Designing a minibinder against ZapA

The target is ZapA, a cell division protein from Bacillota; the sequence used may cover only one domain. Its binding site combines a largely hydrophobic helical surface with an exposed strand edge and several polar side chains.

Target sequence: MERNSTDVIIEDKVYKISTDQDASYVRELAEYINEKMELLHRQSAYSKQANAFRQIILLMNMADDYCRMKQQAEEATRKYEQQEAEFYNMKREMVNMQMTIASLKKQLQEKPKTQAVCPYLQSLAKEAEAKNTQTAQASQEKKQYPPYGSFANSAAAHKKK

Starting binder, 63 residues: SLPRSVKIFLLTLFFVFRGADGDVDDPESKAVIRMAMRLLGASDDDARVARREYEQGYLSLPN

Predicted structure:
């Protein structure tokens, strides 16, 4: 005997079901069917029907559940894909800011020491030029994606929502 | 619209319900099985597979 044979109760009748799934899964399926039937029995339109028609109504409700779950799965996949694209774009922007910071640090190290004495004025000029530099330097075509925009990037390590 | 595996699963389950109430080959059962096939968009081949699984006591689960 290669298949599992499981007895389940549906509406006070015992059914023997043979499947390649384990008994706990088959019992969960029976619980789903019983729950669906219980909800339908609360409706007088369902309870008044002949048994054959009640079985048709149950069949249609199970098919409707499948369609709704399929739609929800498709929506969840689309949202996941959108969030992945947004995360990737944020990771790129973080790398660009890190490169800009490194470039600015290098420029500050190359300045004569006497010119580095007034950091407040340099900070104001930096803010004015950051708007212009961001436009000229961050031209989106220069976003080369180093092969090592890596797992170790802190943005990639954030698995939080 | 429904995947074939879902059509076969629901039809097989429907055969199980009809068989528990009587004979799947009586005229009422044949009529309601044809109605279920139309509502699911199931082909005659789908119904033959579901009937075979019912006779074997096997329920194929949808993917």

All structures and binding effects here are computed rather than measured, and they may be mistaken. Each step makes two substitutions in the baseline, the best binder so far, and only an improvement is carried forward.

1. From what the model says, S1M with L10I likely diminishes binding. Binder S1 only grazes target K70, whereas L10, in helix 1, nestles against target L59, M62 and A63. The variant cannot be placed reliably. A β-branched isoleucine may fit that patch poorly, though the two substitutions are not tested separately.

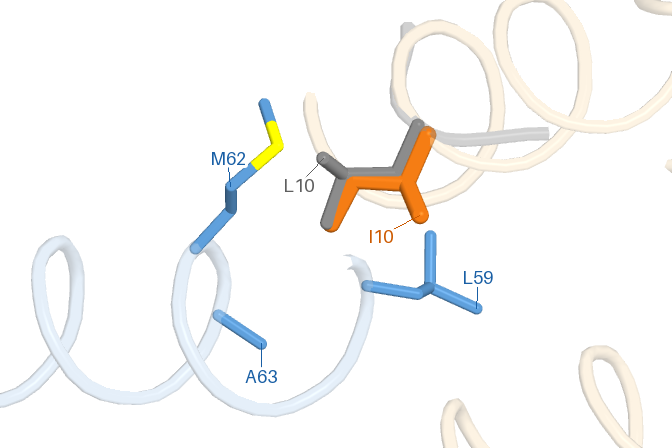
L10I overlaid on the baseline pose, with the old side chain gray, the new one orange, and target L59, M62 and A63 blue. Dashes in these pictures mark polar contacts in a single prediction; the description keeps to bonds found in a majority of the models.

2. V32T with L61F is likely an improvement. In the binder's C-terminal loop, L61 reaches target Q21 and Y25, and the larger phenylalanine adds T19, V26 and L29. Position 32, in helix 2, stays against target A52. The broader packing may help, but the credit belongs to the pair, which enters the baseline.

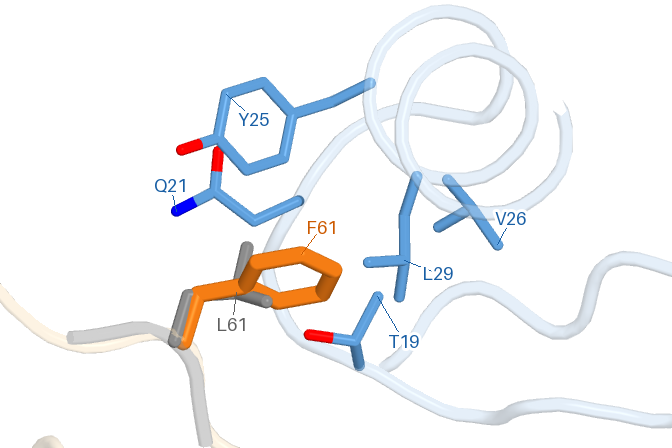
L61F beside target T19, Q21, Y25, V26 and L29.

3. For the R18Q and F61L variant, binding to the target probably deteriorates sharply. Binder R18, in helix 1, rests on target A52 and hydrogen-bonds to Q55. No dependable complex emerges for the variant. Since the starting binder docks with L61, suspicion falls on the shorter, uncharged glutamine.

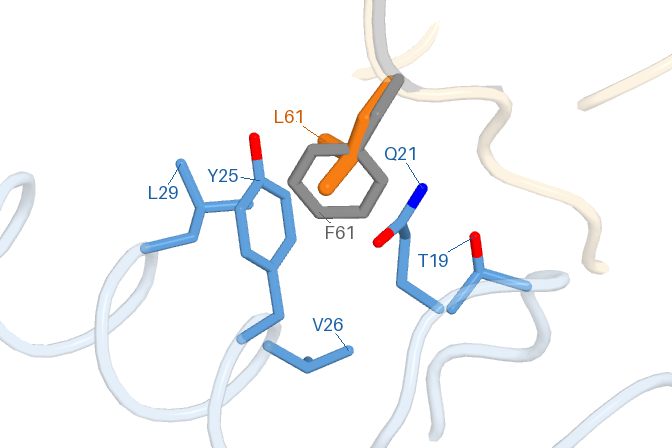
F61L overlaid on the baseline pose, near target T19, Q21, Y25, V26 and L29.

4. The model suggests that V16I with T32A enhances binding. Binder I16, in helix 1, keeps the contact with target Y15, while A32 only brushes target A52 and I56. Elsewhere, packing appears at target F53, M62 and A63, and binder L40 leaves target L59. The local contacts do not explain the gain, although alanine generally suits helices. Both substitutions are kept.

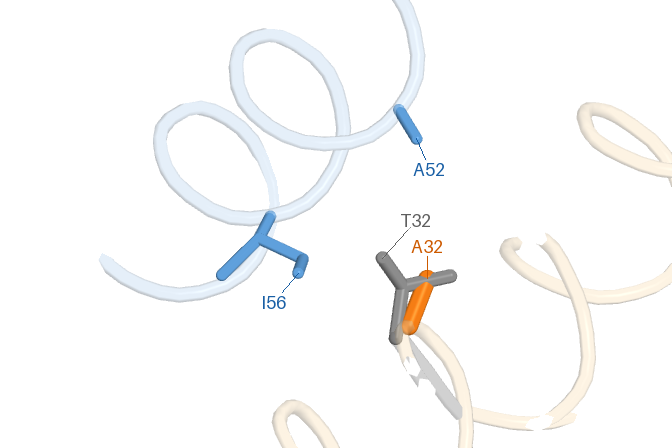
T32A beside target A52 and I56.

5. A20T with Y58K is likely a major setback. Binder Y58, in the C-terminal loop, lies against target R3, S18 and T19 and hydrogen-bonds to the D20 backbone. Lysine retains only target R3, a like charge. Binder T20 still meets target Y15 but lacks alanine's backbone hydrogen bond to target K13. Either change could contribute.

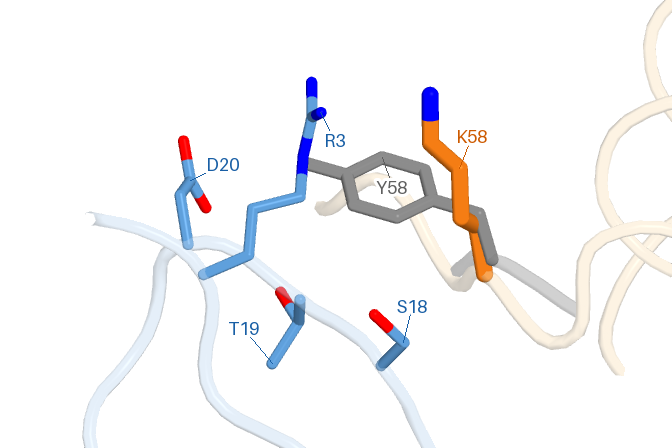
Y58K beside target R3, S18, T19 and D20.

6. With Y58S and F61Q, binding probably persists unchanged. Binder S58 touches only target S18, and Q61 keeps target Q21 and Y25 while giving up T19 and L29. Both loop rings thus appear dispensable here, despite their broad contacts. The baseline stands.

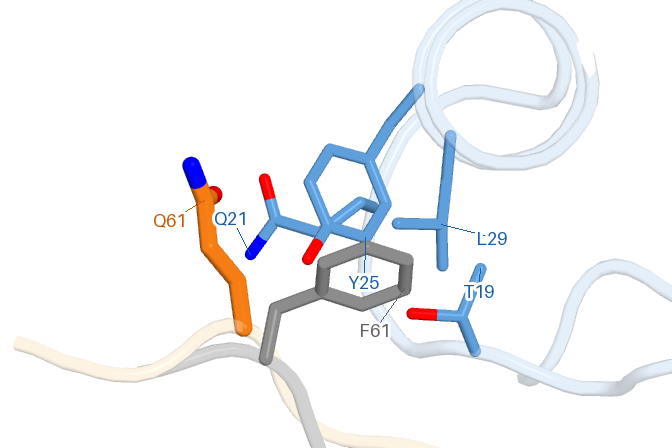
F61Q beside target T19, Q21, Y25 and L29.

7. According to the model, F14K with Y58R greatly diminishes binding. Binder F14, in helix 1, covers target Q55, I56 and L59, and the variant has no trustworthy docked structure. Burying lysine on this mostly nonpolar surface is a plausible cost, while arginine at 58 would sit near target R3.

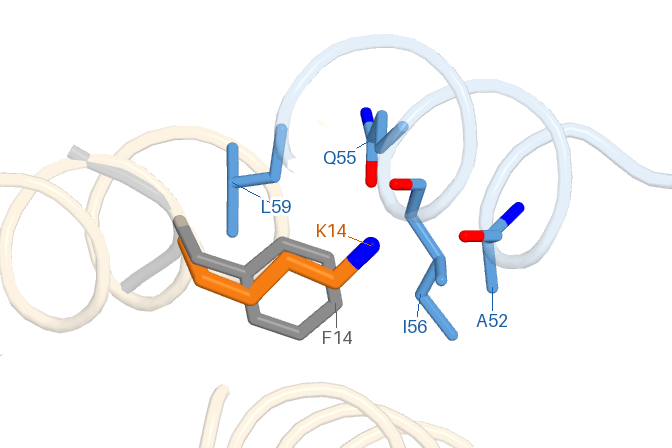
F14K overlaid on the baseline pose, near target A52, Q55, I56 and L59.

8. F14Y with R18M is likely a severe setback. The model cannot settle on a binding mode. Tyrosine would bring a hydroxyl toward target I56 and L59, and methionine cannot donate arginine's hydrogen bond to target Q55, so either might be responsible.

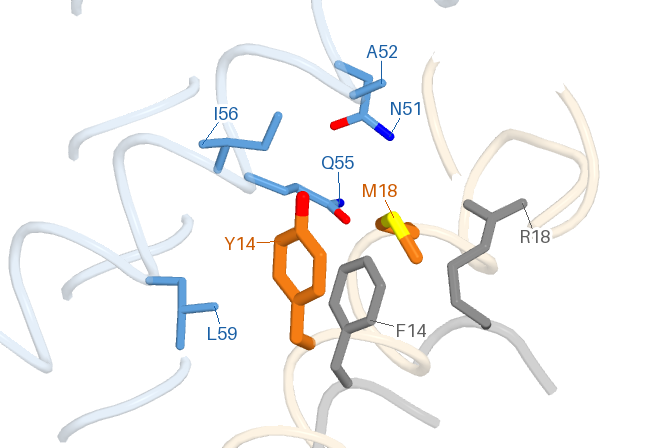
F14Y and R18M with target N51, A52, Q55, I56 and L59.

9. For the F9L and D21L variant, binding probably deteriorates greatly. In helix 1, F9 contacts target L29, while D21 forms a salt bridge with target K13 and hydrogen bonds with N51 and Q55. A leucine side chain can make none of these polar links, which may be why the variant's placement is uncertain.

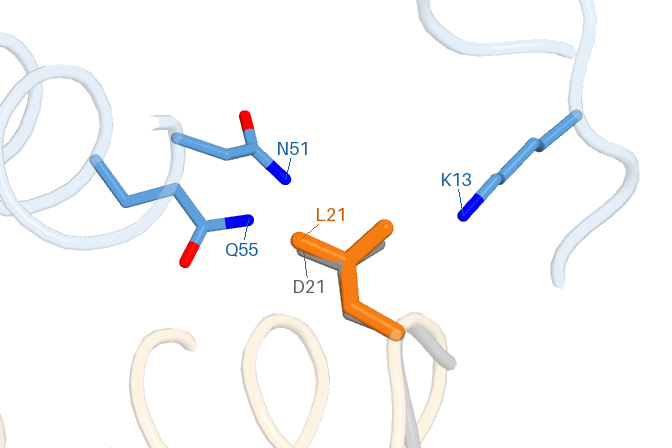
D21L overlaid on the baseline pose, near target K13, N51 and Q55.

10. From what the model says, F14L with I16M likely enhances binding. Binder L14 keeps target L59 but releases Q55 and I56, and M16 stays on target Y15. Reduced contact is no obvious explanation for a gain; perhaps these flexible nonpolar side chains fit with less strain. This variant becomes the baseline.

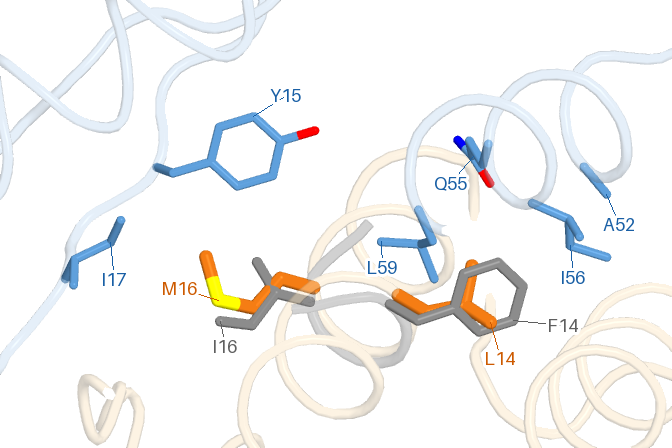
F14L and I16M with target Y15, Q55, I56 and L59.

11. A32T with L39A is likely a wash. Along helix 2, threonine sits more fully on target A52 and I56 than alanine does. Binder A39 still reaches target M60, although its neighbor L40 loses that contact. This helix seems to tolerate changes in size, and neither substitution is kept.

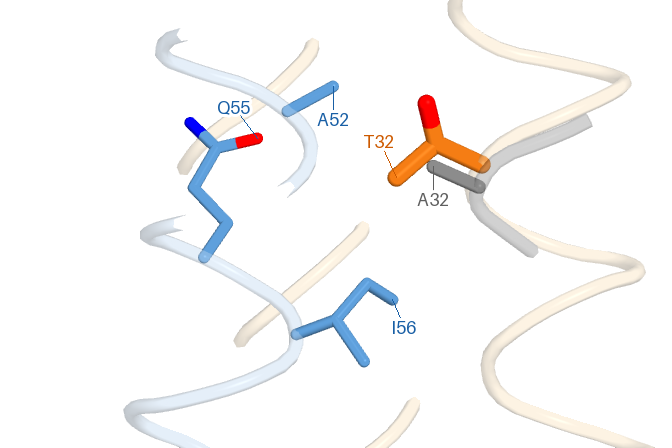
A32T beside target A52, Q55 and I56.

12. For the Q56E and F61L variant, binding probably stays about the same. Position 56, in helix 3, only skims target R3 either way, so the added charge yields no salt bridge. Binder L61 retreats to target Q21 and Y25, again suggesting that the ring's extra reach is optional. The baseline is unchanged.

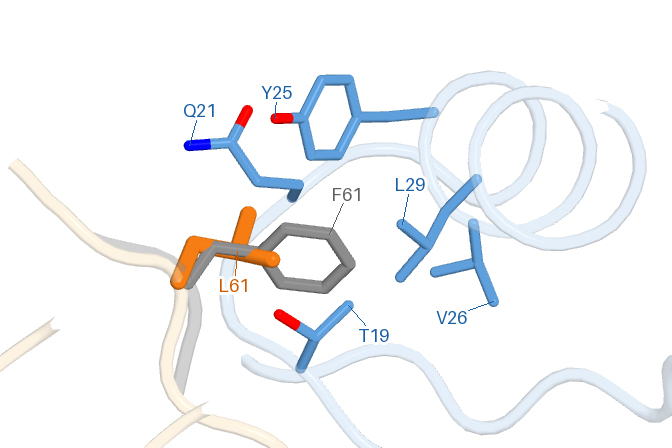
F61L beside target T19, Q21, Y25, V26 and L29.

13. The model indicates that V6A with L14R strongly diminishes binding. It finds no convincing arrangement for the complex. Binder V6 leans on target Y66, and L14 on target L59. Alanine would trim the first contact and arginine would put a charge into the second, echoing the lysine of step 7.

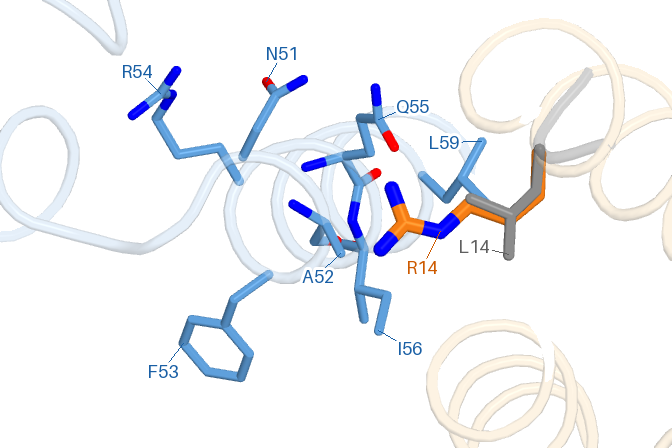
L14R overlaid on the baseline pose, near target A52, Q55, I56 and L59.

14. D21E with Y58R is likely a wash, so the baseline holds. Binder E21 preserves the salt bridge to target K13 and the hydrogen bond to N51, though not the one to Q55. Binder R58 loses tyrosine's contacts and lies near target R3. That like charge seems tolerable, which hints that A20T matters in step 5.

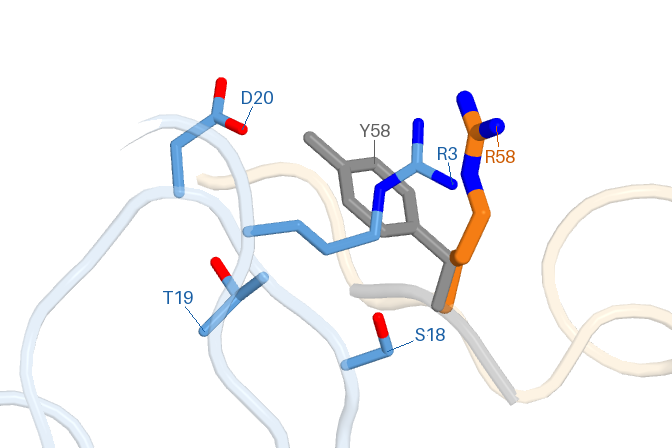
Y58R beside target R3, S18, T19 and D20.

15. With L10M and F17Q, binding probably deteriorates severely. Binder F17, in helix 1, sits among target I10, Y15, Q55 and L58, bridging strand and helix. The variant has no reliable placement. Polar glutamine presumably fills this pocket poorly, though methionine at 10 may also disturb packing around target M62.

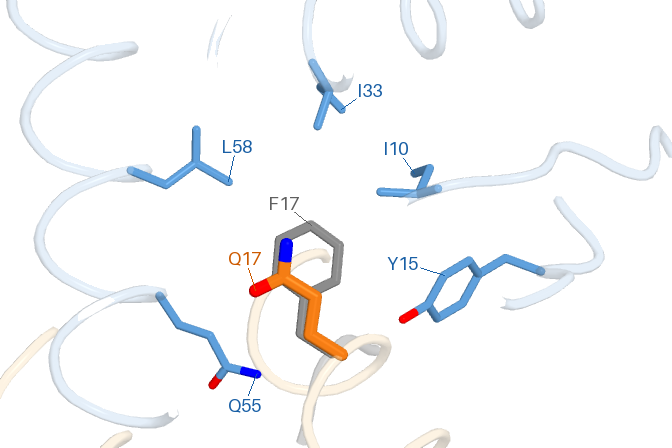
F17Q with target I10, Y15, Q55 and L58.

16. By the model's account, Y58N with N63I likely has no effect on binding. Binder N58 trades tyrosine's contacts for hydrogen bonds to target R3 and S18. The terminal residue, previously without a steady partner, now meets target Y25 as isoleucine. These changes may be minor or may cancel, and neither is kept.

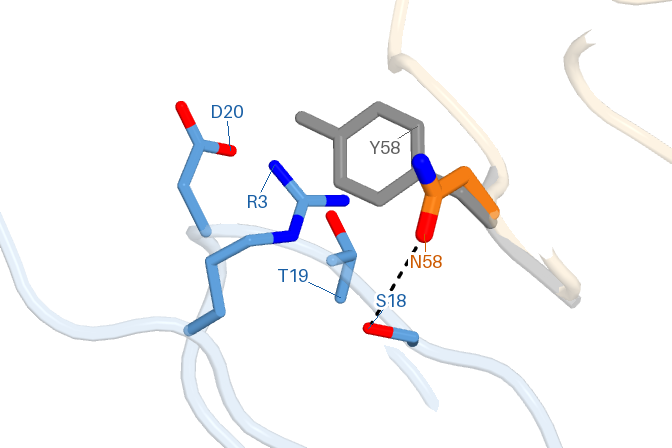
Y58N beside target R3, S18, T19 and D20.

17. R18W with L59K is likely a large setback. Binder L59 lies on target I17 while its backbone hydrogen-bonds to target S18 and T19. Lysine could weaken that nonpolar contact, and bulky tryptophan may not reproduce arginine's bond to target Q55. The variant's docking is too uncertain to tell which matters.

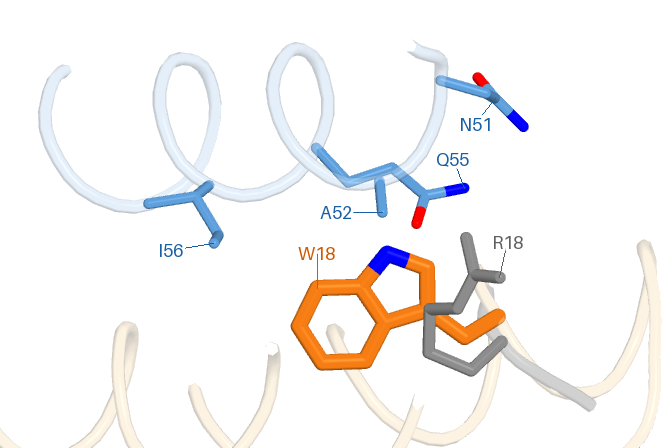
R18W overlaid on the baseline pose, near target N51, A52, Q55 and I56.

18. For the F17N and Y58S variant, binding probably falls steeply, and no credible complex is modelled. Serine at 58 is tolerated in step 6, so the likelier cause is small, polar asparagine replacing the ring between target I10, Y15 and L58.

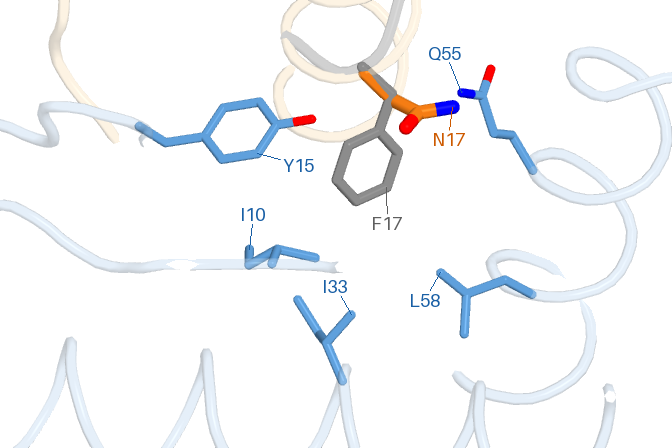
F17N overlaid on the baseline pose, near target I10, Y15, Q55 and L58.

19. The model suggests that L10V with F17K greatly diminishes binding. The binder's position is again unresolved. Valine would shorten the reach toward target L59, M62 and A63, and lysine would carry a charge into the hydrophobic pocket that binder F17 fills. Both could hurt.

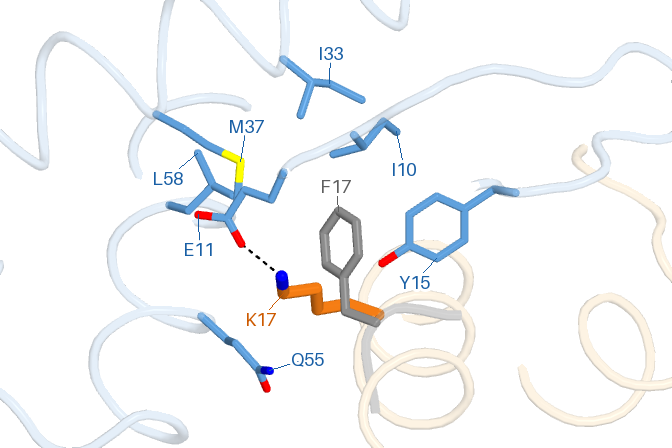
F17K with target I10, Y15, I33, Q55 and L58.

The best design overall comes from step 10. It differs from the start by F14L, V16M, V32A and L61F, and it is predicted to bind far better, with a confidently modelled interface.

Final binder: SLPRSVKIFLLTLLFMFRGADGDVDDPESKAAIRMAMRLLGASDDDARVARREYEQGYLSFPN

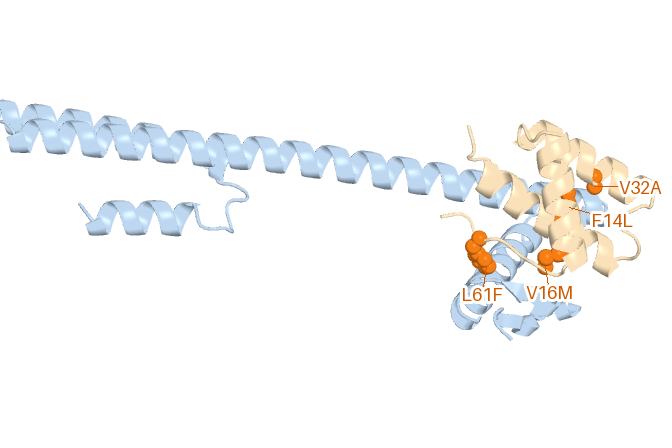
The final complex, with the target pale blue, the binder pale orange, and side chains that differ from the start as orange spheres.

The predictions favor a binder whose first helix carries the interface with a hydrophobic face: leucine at 10 against target L59, M62 and A63, leucine at 14 on target L59, methionine at 16 on target Y15, and phenylalanine at 17 between target I10, Y15 and L58. Beside that face, they favor arginine at 18 for target Q55, a small alanine at 20, and an acidic residue at 21 for target K13 and N51. Because substitutions come in pairs, these individual preferences remain inferences.

In the C-terminal loop, the favored designs pair the backbone at 57 and 59 with target S18 and keep leucine at 59 against target I17. Binder positions 58 and 61 accept varied side chains, and 32 and 39 in helix 2 also appear forgiving. The changes to avoid, by these predictions, are a charge at 14, a polar or charged residue at 17, and the loss of arginine at 18 or the acid at 21.